The target is a bacterial DUF4878 domain-containing protein, and the sequence used here may be just one domain of it. The site is one face of a helix, together with a neighbouring strand and the adjoining loops. The binder is a nanobody (VHH). All structures and outcomes here are predictions from a model, and none has been checked by experiment.

Target sequence: MKKLFLIFILSIPLSFFAQTARDINVIIQKTVDLHALKAYFNDEEKSGDIPIIIINDDKIPNNLIVFKFNKRVKVMSFGEIETFKNMSQKNLDSYFVFEIIEFKGDEVKIKASFRKNEPIAINVSMKKENNDWKIVDSKAG

Starting nanobody: QVQLQESGGGLVQAGGSLRLSCAASGNTLSIATMGWYRQAPGKEREFVAAISASSGALYADSVKGRFTISRDNAKNTVYLQMNSLKPEDTAVYYCASGDGKYWGQGTQVTVSS

Residues are numbered sequentially along each chain, not by an antibody scheme. At the start, the nanobody's Thr33 (CDR1), Ala50 (CDR2), Tyr37 and Phe47 (both framework) together cover Thr83, Phe84, Met87 and Ser88 of the target helix. Elsewhere in CDR2, Ser52 hydrogen-bonds to target Glu80, Ala57 makes a backbone hydrogen bond to target Lys74, and Leu58 rests against target Phe84, Lys90 and Leu92. Framework Asp61 forms a salt bridge with target Lys90.

Each mutant is made from, and compared with, the working design, meaning the best sequence up to that point. All mutations are in the nanobody.

## Mutant 1: positions 32 and 33

The CDR1 pair p.Ala32Asp and p.Thr33Ile ranks better than the starting nanobody. Ile33 keeps threonine's contacts with target Thr83 and Phe84 and also reaches Glu80 and Met87. Ala32 has no consistent contact, while Asp32 puts a negative charge near target Glu80, which is normally unfavourable. Added hydrophobic contact from isoleucine is the likelier source of the gain, although the mutations are not tested separately. Both enter the working design.

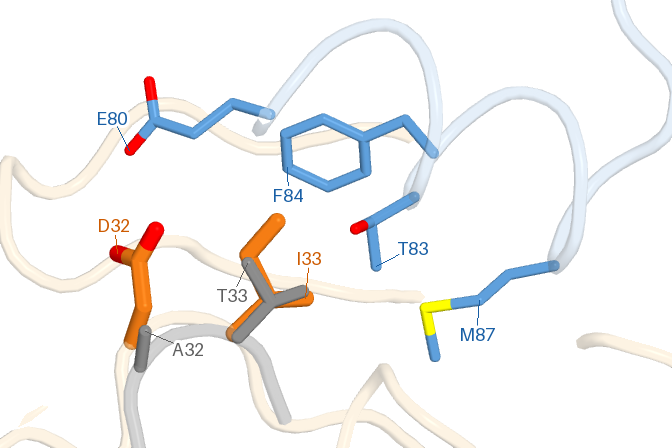
Close-up of p.Ala32Asp and p.Thr33Ile, with old side chains in gray, new ones in orange, and target Glu80, Thr83, Phe84 and Met87 in blue. Here and below, any dashes link polar atoms that lie close in one sampled model; only those that persist from model to model count as bonds in the text.

## Mutant 2: position 51

With p.Ile51Val in CDR2, the ranking stays about the same. Either side chain only grazes target Phe84, so losing a methylene group seems to matter little. The working design keeps Ile51.

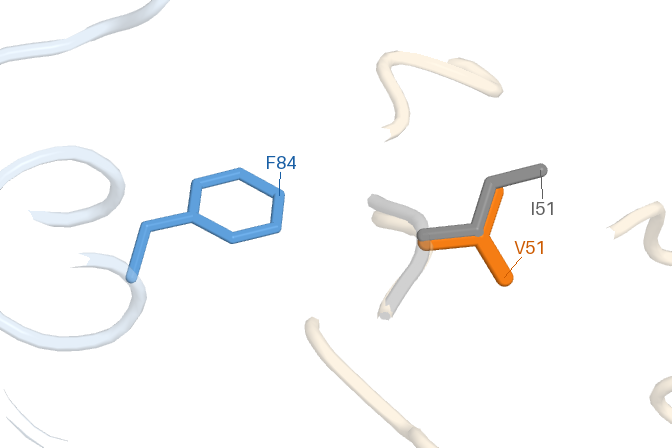
The p.Ile51Val mutation beside target Phe84.

## Mutant 3: positions 33 and 52

Combining p.Ile33Gly with p.Ser52Arg ranks far worse, and the nanobody can no longer be placed reliably on the target. Glycine removes the side chain that covers the target helix, while arginine adds bulk where a small serine meets target Phe84. Either could be responsible, and neither is kept.

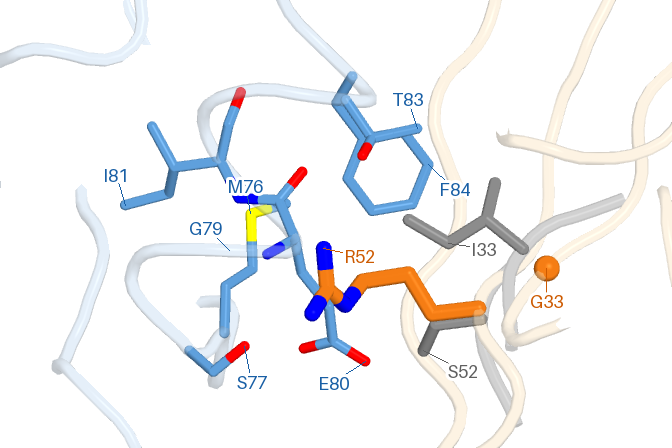
The p.Ile33Gly and p.Ser52Arg mutant laid onto the working design's pose, near target Met76, Glu80, Thr83 and Phe84.

## Mutant 4: position 98

In CDR3, p.Gly98Asp ranks far worse. Gly98 lies just within reach of target Thr83 and Met87. With aspartate, only a faint contact with Thr83 remains and the nanobody shifts on the target. There may be too little room for a charged side chain this close to the helix. Gly98 stays.

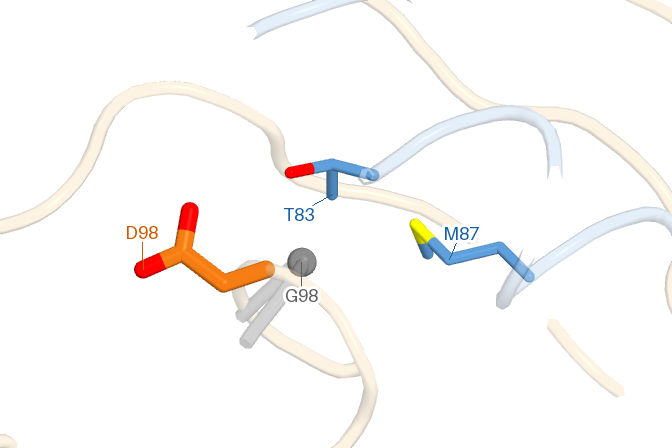
The p.Gly98Asp mutation with target Thr83 and Met87.

## Mutant 5: position 56

The CDR2 mutation p.Gly56Asn ranks better. Glycine here only brushes target Phe84. Asparagine lies against target Met76 and Phe84, and hydrogen-bonds to target Glu80 and the backbone of Val75. Its amide can both donate and accept hydrogen bonds, which probably suits this spot between strand and helix. Asn56 joins the working design.

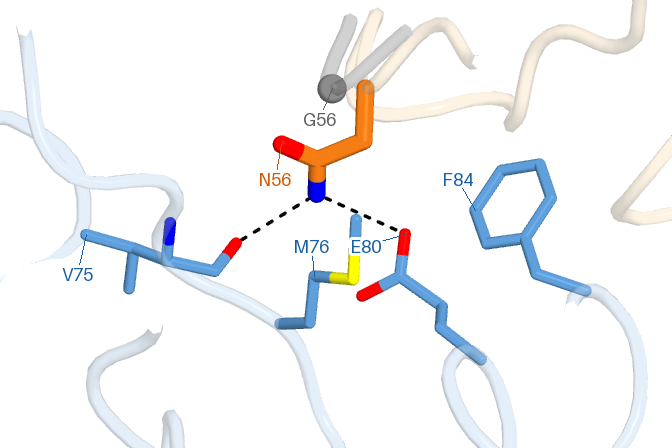
The p.Gly56Asn mutation among target Val75, Met76, Glu80 and Phe84.

## Mutant 6: positions 51 and 58

A mutant carrying p.Ile51Pro and p.Leu58Pro ranks far worse, with no dependable model of the complex. Ile51 hardly meets the target, but Leu58 covers target Phe84, Lys90 and Leu92. Proline restricts the backbone and lacks an amide hydrogen, so these mutations may distort the strands flanking the CDR2 turn as well as remove the leucine contacts. Both are dropped.

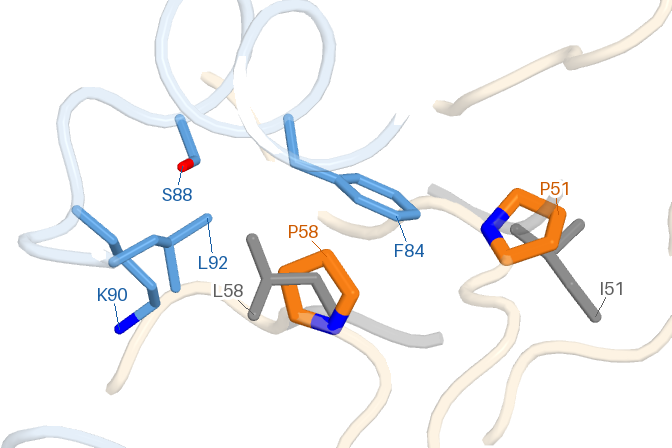
The p.Ile51Pro and p.Leu58Pro mutant superimposed on the working design's pose, with target Phe84, Ser88, Lys90 and Leu92.

## Mutant 7: positions 33 and 35

Together, p.Ile33Asn and p.Gly35Trp rank far worse and leave the nanobody's placement uncertain. Asparagine puts a polar group where Ile33 now meets target Glu80, Thr83 and Phe84. Tryptophan puts a large ring where Gly35 skims target Met87. Lost hydrophobic contact and crowding are both plausible causes. The working design is unchanged.

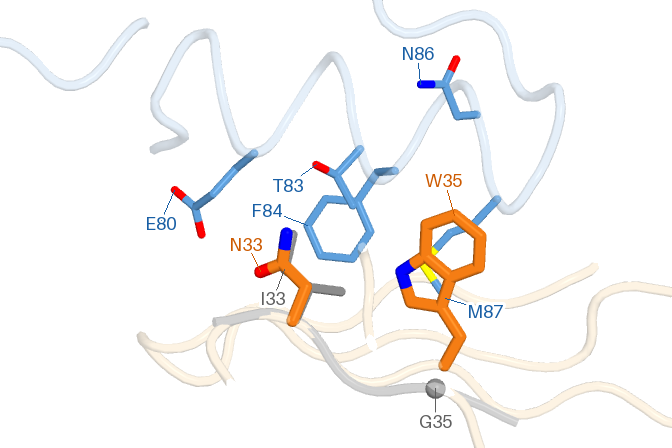
The p.Ile33Asn and p.Gly35Trp mutant laid onto the working design's pose, with target Glu80, Thr83, Phe84, Asn86 and Met87.

## Mutant 8: positions 33 and 34

The pair p.Ile33Val and p.Met34Ile ranks about level with the working design. Val33 holds on to target Thr83 and Phe84 but no longer reaches Glu80, and position 34 has no lasting target contact in either form. A smaller branched hydrophobic residue therefore appears adequate at 33. Ile33 and Met34 remain.

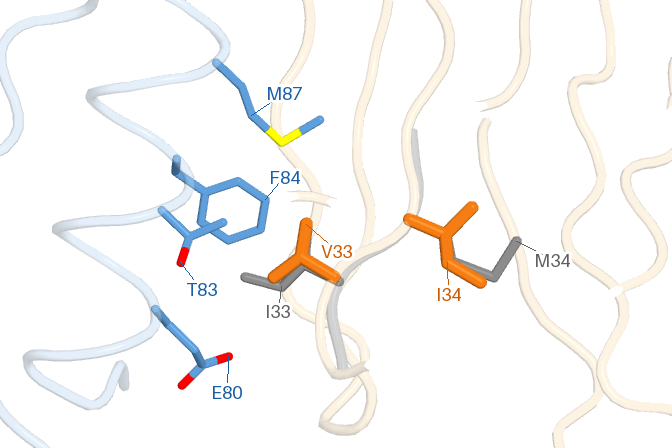
The p.Ile33Val and p.Met34Ile mutations with target Glu80, Thr83, Phe84 and Met87.

## Mutant 9: positions 51 and 52

Introducing p.Ile51Asp and p.Ser52Glu gives a far worse ranking and no trustworthy pose. In the working design, Ser52 hydrogen-bonds to target Glu80 and touches Phe84, so a glutamate there could bring both crowding and repulsion. Position 51 usually faces into a nanobody's core, where aspartate may unsettle the fold. Neither mutation is carried forward.

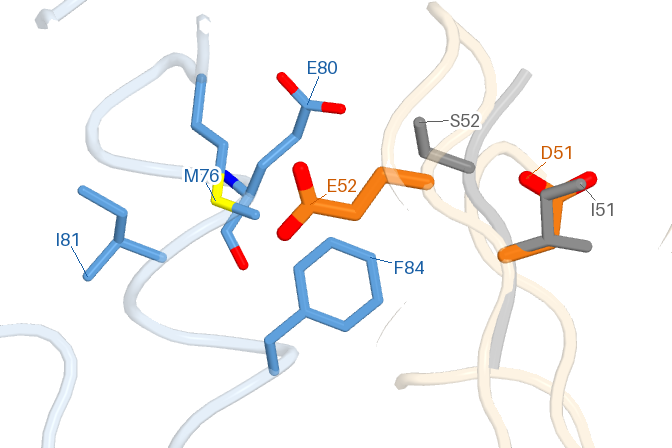
The p.Ile51Asp and p.Ser52Glu mutant overlaid on the working design's pose, with target Met76, Glu80, Ile81 and Phe84.

## Mutant 10: position 29

The CDR1 mutation p.Leu29Ser leaves the ranking essentially unchanged. Neither residue makes a persistent contact with the target, which probably explains why the switch from hydrophobic to polar is tolerated. Leu29 is retained.

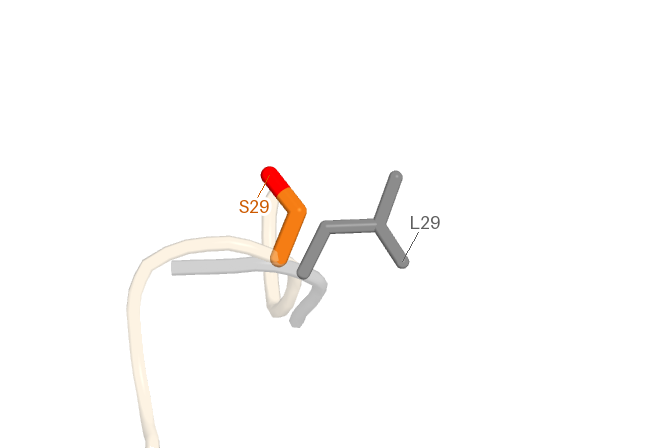
The p.Leu29Ser mutation, with no target residue near enough to draw.

## Mutant 11: position 50

With p.Ala50Phe, the nanobody ranks far worse. Phenylalanine touches target Phe84 and Met87, just as alanine does, but nanobody Tyr37 loses its contact with Met87 and nanobody Asn56 loses its contact with Phe84. The ring seems to prop the surfaces apart where a methyl group lets them close. Ala50 stays.

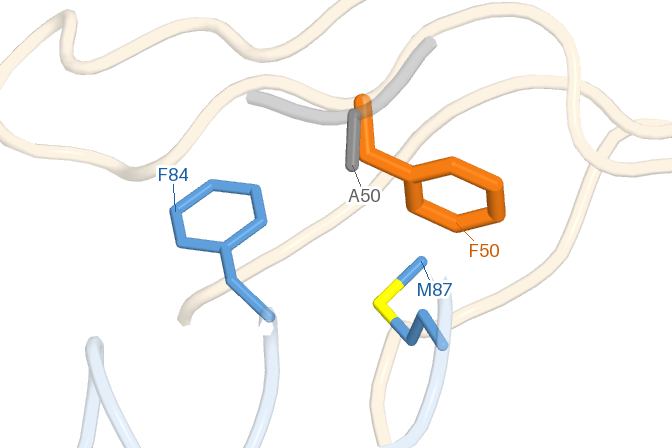
The p.Ala50Phe mutation with target Phe84 and Met87.

## Mutant 12: position 98

The mutation p.Gly98Arg ranks worse. Arginine gives up glycine's light contacts with target Thr83 and Met87 and finds no steady partner, although nanobody Tyr37 gains a hydrogen bond to the Met87 backbone. Since aspartate also ranks worse here, the problem may be bulk, or a charge of either sign. The working design keeps glycine.

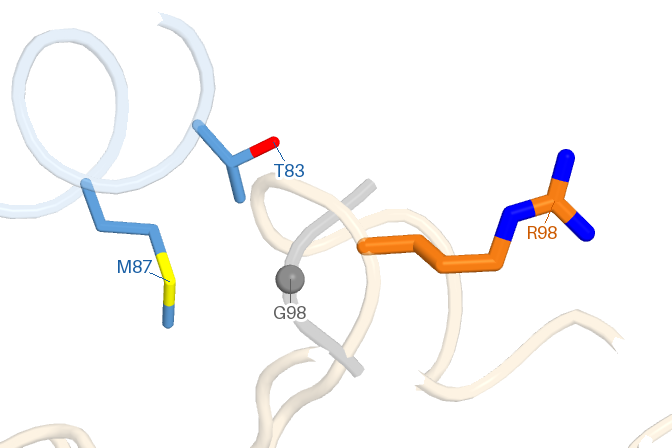
The p.Gly98Arg mutation with target Thr83 and Met87.

## Mutant 13: position 58

On its own, p.Leu58Asp ranks worse. Aspartate still touches target Phe84, and forms a hydrogen bond to target Ser88 and a salt bridge with Lys90. However, the contact with target Leu92 disappears, and nanobody Asn56 comes away from target Met76. The new polar bonds apparently do not repay the lost hydrophobic contact and the cost of stripping water from a carboxylate. Leu58 is kept.

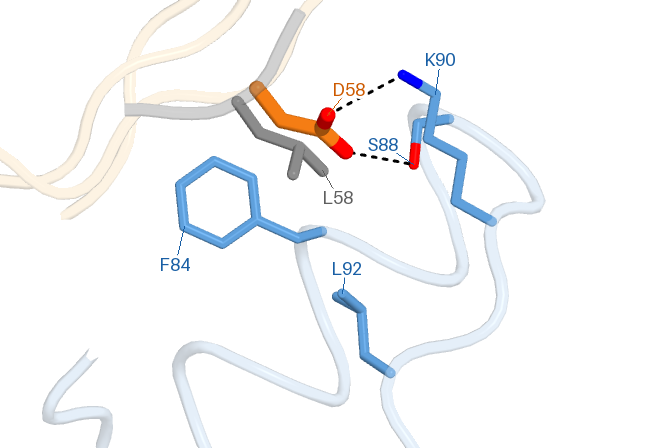
The p.Leu58Asp mutation among target Phe84, Ser88, Lys90 and Leu92.

## Mutant 14: positions 55 and 56

The CDR2 pair p.Ser55Gly and p.Asn56Glu ranks better. Glu56 keeps the hydrogen bond to the target's Val75 backbone. It trades asparagine's contacts with target Met76, Glu80 and Phe84 for a salt bridge with Arg72 and close contact with Lys74 and Val75. Meanwhile, nanobody Asp32 comes up against target Glu80, and nanobody Ser52 loses touch with that residue, hydrogen bond included.

An acid plausibly suits this basic stretch of the target. Position 55 has no stable contact before or after, but glycine could help the turn adjust, so the credit cannot be divided. Both mutations enter the working design.

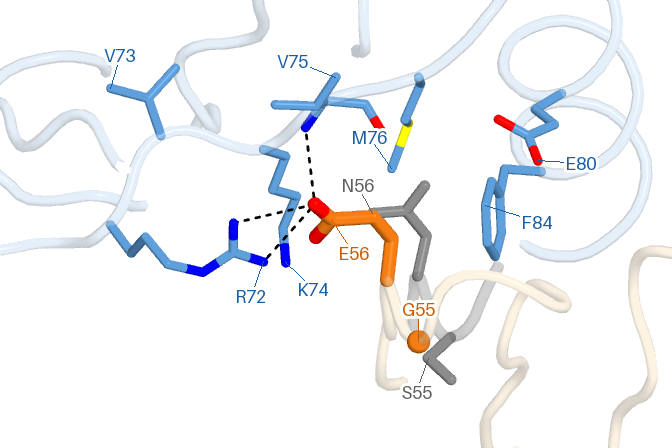
The p.Ser55Gly and p.Asn56Glu mutations with target Arg72, Lys74, Val75, Met76, Glu80 and Phe84.

## Mutant 15: position 57

After p.Ala57Thr, the ranking is about the same. The hydrogen bond to target Lys74 persists, presumably because it relies on the backbone and not the side chain. Nanobody Glu56 gains contact with target Met76, to no evident benefit. Ala57 stays.

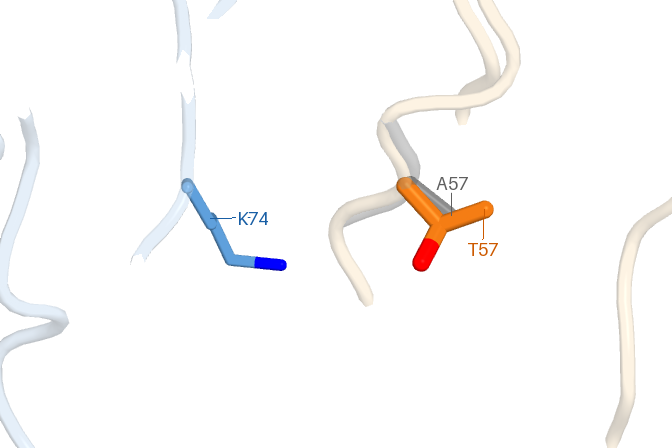
The p.Ala57Thr mutation beside target Lys74.

## Mutant 16: positions 57 and 99

Pairing p.Ala57Thr with p.Asp99Ser in CDR3 makes no clear difference to the ranking. Thr57 again keeps the backbone bond to target Lys74, while Ser99 loses aspartate's marginal contact with target Thr83. Nanobody Asp32 no longer rests against target Glu80, and a backbone hydrogen bond from nanobody Tyr59 to target Lys90 is lost, which suggests that neither is essential. The working design is unchanged.

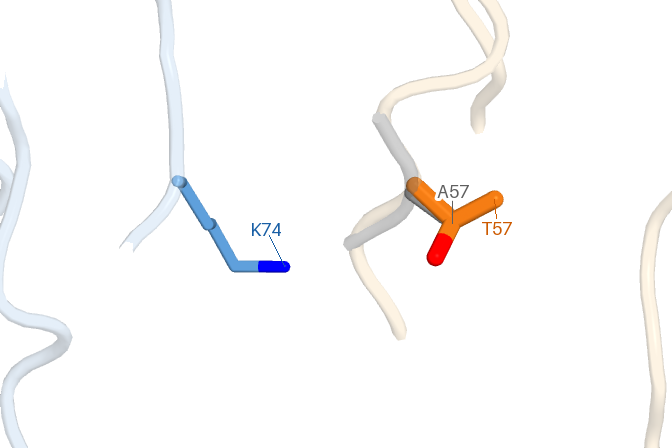
The p.Ala57Thr mutation of this pair, with target Lys74.

## Mutant 17: positions 32 and 52

The combination of p.Asp32Asn and p.Ser52Arg ranks far worse. Locally, the chemistry looks attractive. Asn32 replaces a like-charge approach to target Glu80 with a hydrogen bond, and Arg52 forms a salt bridge with Glu80 and a hydrogen bond to the target's Val75 backbone.

However, position 52 no longer touches target Phe84, nanobody Ile33 loses target Met87, and nanobody Glu56 loses both its hydrogen bond and its close fit to target Val75. Arginine may win its contacts by displacing its neighbours, though it is never tested alone. Neither mutation is kept.

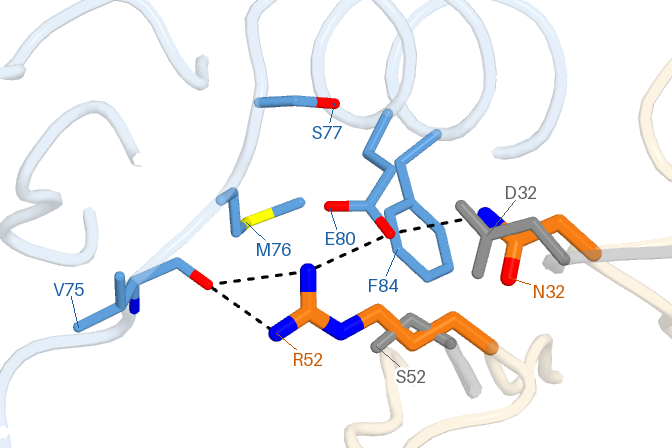
The p.Asp32Asn and p.Ser52Arg mutations with target Val75, Met76, Ser77, Glu80 and Phe84.

## The final design and what the target favours

The best design overall is mutant 14, which ranks far better than the start and has a confidently predicted interface. Relative to the starting nanobody, it carries p.Ala32Asp, p.Thr33Ile, p.Ser55Gly and p.Gly56Glu.

Final nanobody: QVQLQESGGGLVQAGGSLRLSCAASGNTLSIDIMGWYRQAPGKEREFVAAISASGEALYADSVKGRFTISRDNAKNTVYLQMNSLKPEDTAVYYCASGDGKYWGQGTQVTVSS

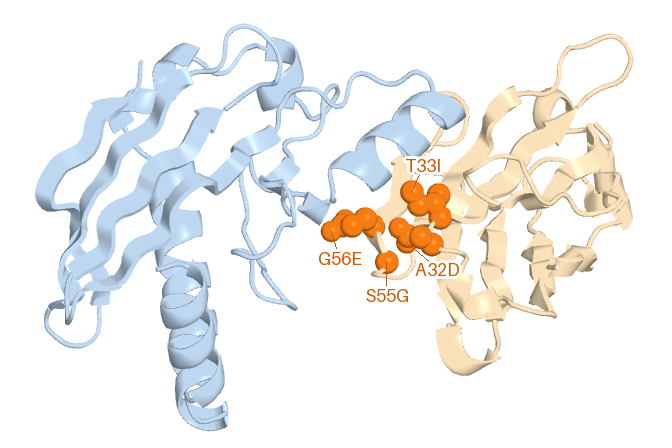
The whole final complex, with the target in pale blue, the nanobody in pale orange and the side chains that differ from the start as orange spheres.

The predictions favour a close hydrophobic fit around target Phe84 and Met87. On the nanobody, this means a branched hydrophobic residue at 33 (isoleucine or valine), a small one at 50 and leucine at 58, supported by the framework aromatics Tyr37 and Phe47.

Polar contacts are favoured around that patch. Nanobody position 56 benefits from a side chain that hydrogen-bonds to the target's Val75 backbone. The best-ranked option is glutamate, alongside Gly55, where it also pairs with target Arg72. Nanobody position 57 holds target Lys74 through a backbone bond and accepts alanine or threonine, while nanobody Asp61 pairs with target Lys90.

The predictions disfavour a large ring at nanobody position 50, charged side chains in place of Gly98, and aspartate at 58. Long charged residues at 52, glycine or asparagine at 33, tryptophan at 35, aspartate at 51 and proline at 51 or 58 also look risky, although each appears only in a double mutant. On this target, a new salt bridge is not predicted to help when it comes at the expense of the hydrophobic fit at 33 or 58.